Client: The target is NTF2-related export protein from Chaetomiaceae, possibly a single domain of it: MDNPQVQGVVSQFLEHYYTTLDTDRSRLGPLYRENSTLTFSGGKEPGTPQTGTTEIVKKLVELPFQKLEHNLKELRIDVQLSPNNGILILVTGDLKVDGGDYPLPFSQIFQLFQDPAGQWFLFNDIFRLLI

The starting antibody Fv, with heavy (HC) and light (LC) chains each numbered sequentially, is: VH: EVQLLESGGGLVQPGGSLRLSCAASGFTFSKYGMGWVRQAPGKGLEWVSSITGGGGITYYADSVKGRFTISRDNSKNTLYLQMNSLRAEDTAVYYCAKLSYFSDEDLSGYWGQGTLVTVSS VL: DIQMTQSPSSLSASVGDRVTITCRASQYLFFPVNWYQQKPGKAPKLLIYSTSTLQSGVPSRFSGSGSGTDFTLTISSLQPEDFATYYCQQETPSGYTFGQGTKVEIK

Structure prediction before any mutation:
Amino acid sequence: MDNPQVQGVVSQFLEHYYTTLDTDRSRLGPLYRENSTLTFSGGKEPGTPQTGTTEIVKKLVELPFQKLEHNLKELRIDVQLSPNNGILILVTGDLKVDGGDYPLPFSQIFQLFQDPAGQWFLFNDIFRLLI
Amino acid sequence: EVQLLESGGGLVQPGGSLRLSCAASGFTFSKYGMGWVRQAPGKGLEWVSSITGGGGITYYADSVKGRFTISRDNSKNTLYLQMNSLRAEDTAVYYCAKLSYFSDEDLSGYWGQGTLVTVSS
Amino acid sequence: DIQMTQSPSSLSASVGDRVTITCRASQYLFFPVNWYQQKPGKAPKLLIYSTSTLQSGVPSRFSGSGSGTDFTLTISSLQPEDFATYYCQQETPSGYTFGQGTKVEIK
Repeated sequence: MDNPQVQGVVSQFLEHYYTTLDTDRSRLGPLYRENSTLTFSGGKEPGTPQTGTTEIVKKLVELPFQKLEHNLKELRIDVQLSPNNGILILVTGDLKVDGGDYPLPFSQIFQLFQDPAGQWFLFNDIFRLLI
Repeated sequence: EVQLLESGGGLVQPGGSLRLSCAASGFTFSKYGMGWVRQAPGKGLEWVSSITGGGGITYYADSVKGRFTISRDNSKNTLYLQMNSLRAEDTAVYYCAKLSYFSDEDLSGYWGQGTLVTVSS
Repeated sequence: DIQMTQSPSSLSASVGDRVTITCRASQYLFFPVNWYQQKPGKAPKLLIYSTSTLQSGVPSRFSGSGSGTDFTLTISSLQPEDFATYYCQQETPSGYTFGQGTKVEIK
């Protein structure tokens, strides 16, 4: 496992993802492809998978939160290489919703791949509030 | 049709202050991060500062941290750079720039024409 | 903390020559690389974005390639208007990172 190269890619991705999610999540579309899947679980029921850039962005924009704030400094990150030079990322951490004082724990799994042009994209995205 | 127009440059003495402005048009200003890039005479391009679309997060190069403050007014489509405690090494043309991630649109990489700041006794 | 190092810092070439400029990142990049052209007294002009995509109006003699840490701008047949300084650039949410530039001069 080429740890320094993988850590650099992951660090850059996570900063971009959460900064964009917290400032204007409608701009996350370029991270996804038509075969990408997002599952967002915010309660006790299982999340419904959304496939493709349009449906994924629609789901994120339509979340019942006006403002999200992720604590980037306190993220716990675990990384594994996956087949086809992919990167699997587990993130655990806290976020605040709509200016609330009480941070909510979450867990999130990302699967990154490179497309034929060598650009990284987000293939699988699984988010769960841990409440 | 993105247009970025810098203003506020000029001659200032060391230790002085200046405020740069950048008027933006041709895109939804609040949706995009913005930044300042400078170029000293005969030198390469140097990133100075950037700010997110909503203005909530700011970033600074180490060379200007604590002296410069980036801000924006989304109701006026205007980006600002407040420069304090100016030094001779801050002499440069300052460009306003629109951030674009992974973009394949014609709007990528737009910069203004620049405004000259000269810090000299 | 990503640094972009261009090679060479300057070069001399004749009209018609093939010119290659490289840009090396200090880490494997998540984000693609852009390329800019700057003529004396002018603002920089975007040539290539997303590593290999030509900006509208840019001649097809320009091309970009690369991934990971190594990126290349190629001018297949240098023209008189191509004598300029070229910069590689990475754009991230936290800011920009520029190479130091490569000046292309008349031989």

Consultant: The structures and binding effects I describe all come from prediction rather than measurement.

Client: Would LC F30Y help or hurt the interaction with the target?

Consultant: Hurt, badly, in the prediction. LC F30, in CDR-L1, nestles against the target's V9, Q12, F13, L31 and W120, and its backbone hydrogen-bonds to Q12. With tyrosine, no reliable binding arrangement emerges. The added hydroxyl probably suits this largely greasy pocket poorly.

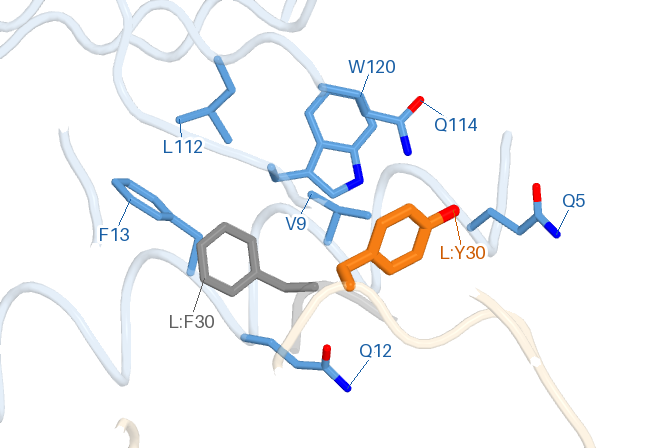
LC F30Y near target V9, Q12, F13 and W120, with the old side chain gray, the new one orange and target residues blue. Each close-up shows one of several predicted models, with close polar atoms joined by dashes; the text counts only contacts that most of the models share.

Client: Could you advise me whether LC F30I weakens or strengthens the grip?

Consultant: It greatly weakens the predicted grip. Isoleucine keeps the hydrophobic character, yet the model cannot place the antibody with confidence. A shorter, branched side chain may not fill the space as a flat ring does.

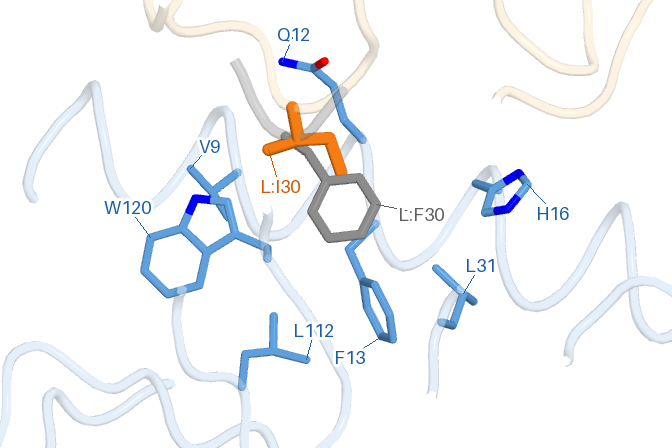
LC F30I beside target V9, F13, L31 and W120.

Client: Can you tell me whether LC F30L improves or worsens binding?

Consultant: It worsens predicted binding sharply, again without a dependable pose. Moving the branch farther from the backbone rescues nothing, suggesting that the pocket around target F13 and W120 wants phenylalanine's shape.

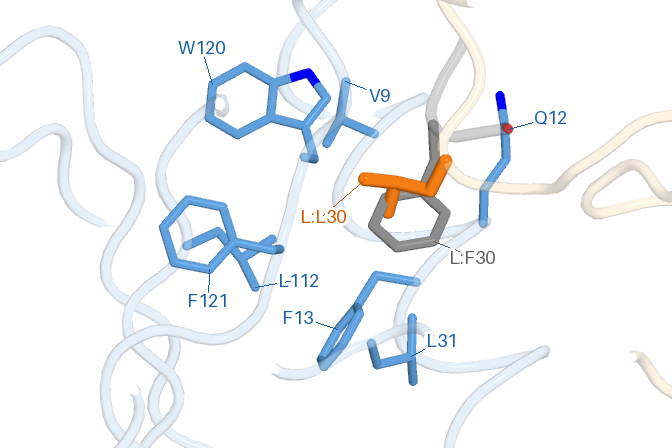
LC F30L among target V9, F13, L31 and W120.

Client: Would HC Y32N with LC F30Y help or hurt?

Consultant: Hurt, by a wide computed margin. HC Y32, in CDR-H1, rests on target R27, and asparagine removes that ring. The pose becomes uncertain, but LC F30Y does that alone, so I cannot judge the HC swap. The starting design remains the reference.

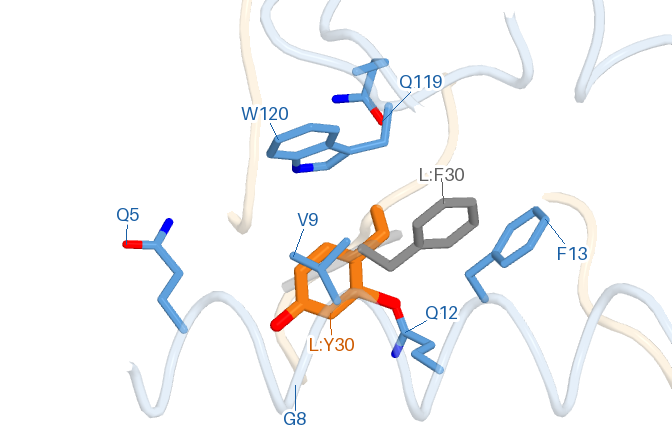
LC F30Y with target V9, Q12, F13 and W120.

Client: Does LC T92R weaken or strengthen the grip?

Consultant: It strengthens the modelled grip. The CDR-L3 threonine has no lasting target contact, while arginine just reaches E15, where opposite charges may help. Elsewhere, HC I57 settles on target T23, LC Q27 hydrogen-bonds to Q12, and LC S50 makes a backbone hydrogen bond with Q119, so the benefit may be partly indirect. This variant becomes the reference.

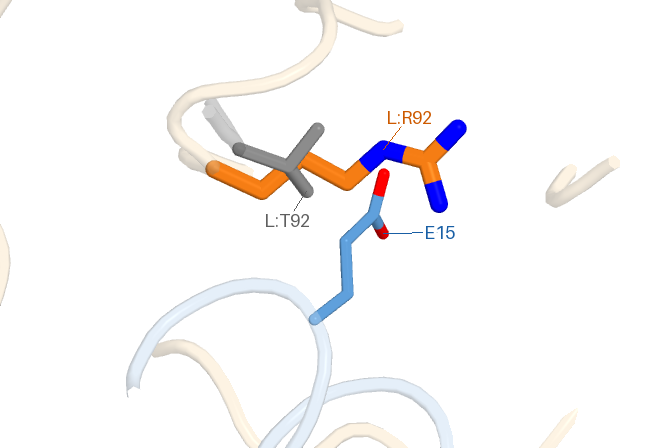
LC T92R and target E15.

Client: Do HC S103D, LC F30L and LC S94K together improve or worsen binding?

Consultant: They worsen it severely in the prediction, leaving no trustworthy pose. In the reference, HC S103 grazes target P30 and Q119, LC S94 hydrogen-bonds to E15, and LC F30 fills its pocket. F30L is damaging alone and could account for the whole loss.

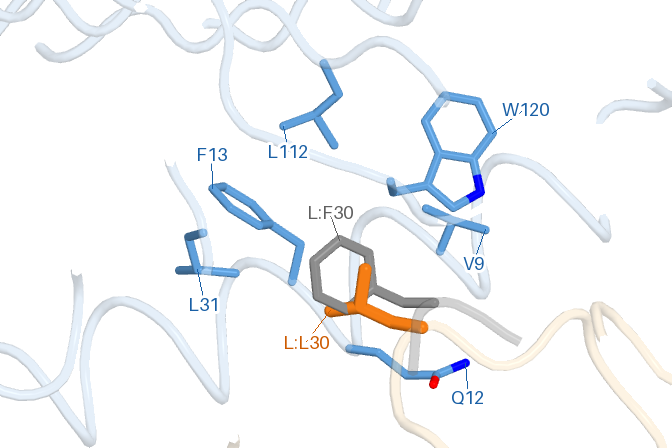
LC F30L beside target V9, F13, L31 and W120.

Client: Would HC G55R with HC S103G help or hurt?

Consultant: Help, and the predicted gain is large. In CDR-H2, arginine replaces a glycine with no steady contact and lies against target D24, an acidic loop residue that plausibly welcomes positive charge. In CDR-H3, glycine gives up serine's faint contacts with P30 and Q119. HC T52 also comes to rest on target R27. I cannot divide the credit, and both swaps enter the reference.

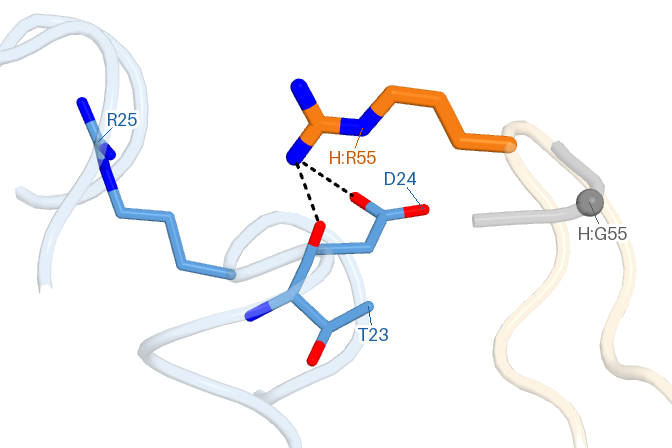
HC G55R near target T23, D24 and R25, with the old binder laid onto the new pose.

Client: Could you advise me whether HC I57S, LC L29I and LC F31A weaken or strengthen the grip?

Consultant: They weaken it greatly in the model. Serine loses HC I57's contact with target T23, and alanine only brushes H16, where LC F31 lies snugly. LC position 29 trades light contacts with V9, Q12 and W120 for a backbone hydrogen bond to Q119. The antibody shifts, gaining LC Y28 contacts with W120 but pulling HC R55 off D24 and HC Y101 off H16. Trimming two large side chains may remove needed support.

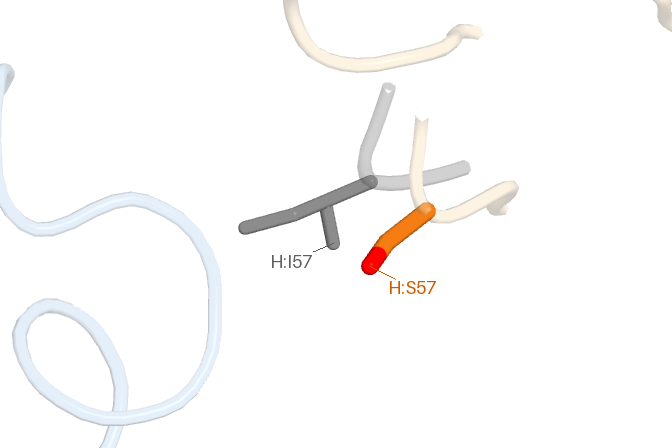
HC I57S, with the old binder laid onto the new pose and no target residue near enough to draw.

Client: Can you tell me whether LC F30Y with LC S94R improves or worsens binding?

Consultant: It worsens predicted binding considerably. Tyrosine does occupy the pocket here, hydrogen-bonding to target H16 but losing target L31. Arginine turns serine's slight touch on E15 into a salt bridge. However, the pose moves, and HC T52, R55 and Y101 lose contact with R27, D24 and H16, respectively. Attractive local bonds apparently cannot offset a poorer overall fit.

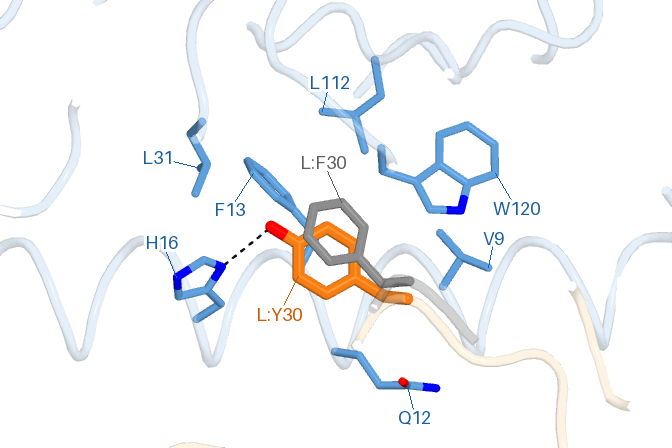
LC F30Y among target F13, H16, L31 and W120.

Client: Would HC G53E, Y101L and G103S help or hurt?

Consultant: Hurt, heavily, by the prediction. Glutamate adds a salt bridge to target R27, which glycine only skims. But HC Y101 lies against H16 and R27, whereas leucine scarcely reaches H16. Position 103 has no steady contact either way. Losing the aromatic ring is a plausible cause, though it is not isolated.

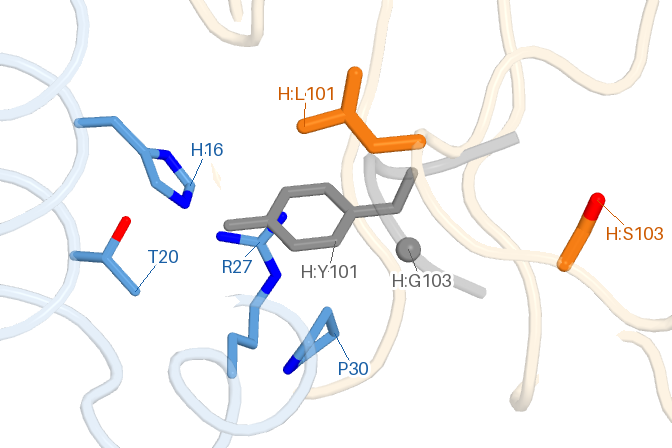
HC Y101L and G103S near target H16, T20, R27 and P30.

Client: Does HC K31S weaken or strengthen the grip?

Consultant: It weakens the computed grip substantially. Both lysine and serine make only glancing contact with target R27, so the local contacts do not explain it. HC T52 leaves R27 and HC R55 leaves D24, hinting at an indirect effect on neighbouring CDR-H2.

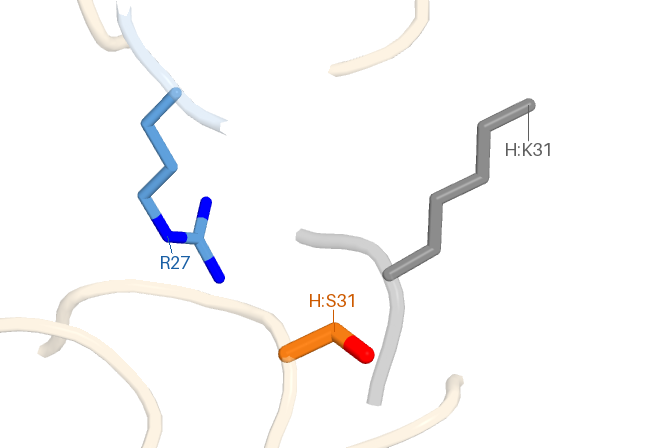
HC K31S beside target R27.

Client: Do HC G53A, HC G54K and LC F31L improve or worsen binding?

Consultant: They improve predicted binding. Both glycines sit at the edge of target D24 and R27. Alanine makes no lasting contact, but lysine lies along D24 and forms a salt bridge, while leucine preserves the LC packing on H16. HC K31 gains a backbone hydrogen bond with R27, HC F102 reaches H16, and LC S67 meets G118. The HC T52 and R55 contacts disappear here too, so they seem dispensable, perhaps because K54 takes over at D24. All three swaps join the reference, with the credit unresolved.

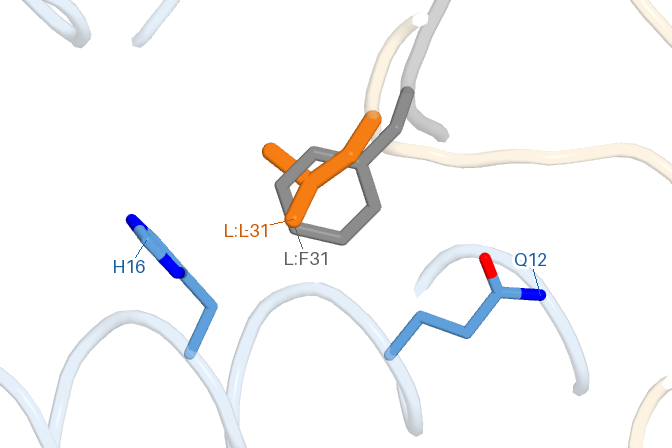
LC F31L beside target Q12 and H16.

Client: Would HC Y101V with LC L31S help or hurt?

Consultant: Hurt, with a steep predicted drop. Both original side chains press on target H16, and HC Y101 also hydrogen-bonds to T20. Valine merely brushes R27, and serine hardly reaches H16. The antibody shifts, HC F102 leaves target H16 and L31, and HC R55 approaches the like-charged R25. Again, I infer that H16 needs bulky neighbours.

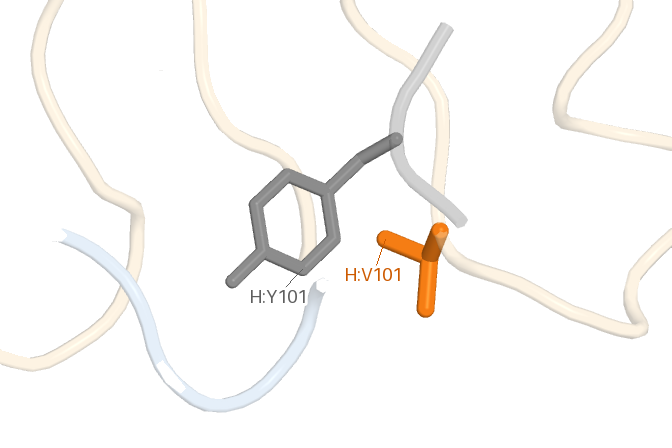
HC Y101V, with the old binder laid onto the new pose and no target residue within drawing range.

Client: Could you advise me whether HC T52H, LC Y28Q and LC S94H weaken or strengthen the grip?

Consultant: They weaken the predicted grip. HC H52 makes fuller contact with target T23. LC Q28 keeps M1, Q5 and the backbone hydrogen bond to Q12, but loses tyrosine's packing on V9 and W120. LC H94 retains a hydrogen bond to E15 and leans on it, but loses the backbone bond. Those losses may outweigh the added packing.

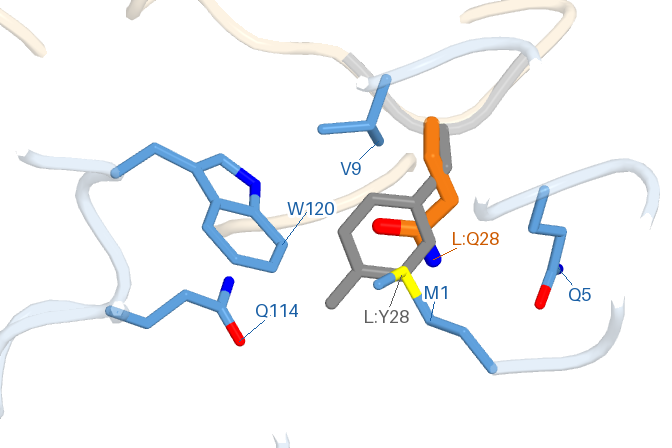
LC Y28Q near target M1, Q5, V9 and W120.

Client: Which design comes out best overall?

Consultant: The reference carrying HC G53A, G54K, G55R and S103G with LC F31L and T92R. It has a confidently modelled interface and is predicted to bind far better than the start: VH: EVQLLESGGGLVQPGGSLRLSCAASGFTFSKYGMGWVRQAPGKGLEWVSSITAKRGITYYADSVKGRFTISRDNSKNTLYLQMNSLRAEDTAVYYCAKLSYFGDEDLSGYWGQGTLVTVSS VL: DIQMTQSPSSLSASVGDRVTITCRASQYLFLPVNWYQQKPGKAPKLLIYSTSTLQSGVPSRFSGSGSGTDFTLTISSLQPEDFATYYCQQERPSGYTFGQGTKVEIK

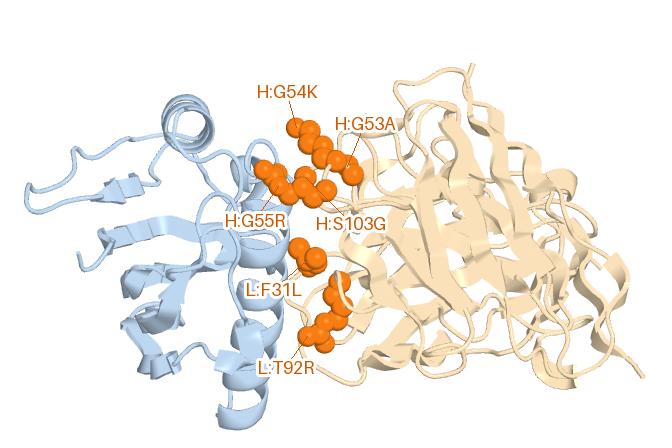
The final complex, with the target pale blue, the binder pale orange and side chains differing from the start as orange spheres.

Client: What does this target want from a binder?

Consultant: The predictions favor phenylalanine at LC 30, in the pocket formed by target V9, F13, L31 and W120. Beside it, they keep LC Y28's ring on V9 and W120, and CDR-L1 hydrogen bonds to Q12. Around target H16, they favor bulk from HC Y101 and F102, LC P93, and leucine or phenylalanine at LC 31.

The favored design also matches charges: HC K54 pairs with target D24, HC D104 with R27, and LC R92 with E15, which LC S94 hydrogen-bonds as well.

The predictions argue against replacing LC F30, even conservatively, or swapping HC K31 for serine. Less certainly, since those swaps come in groups, they discourage shrinking the side chains around H16 or adding a salt bridge at the expense of the central packing.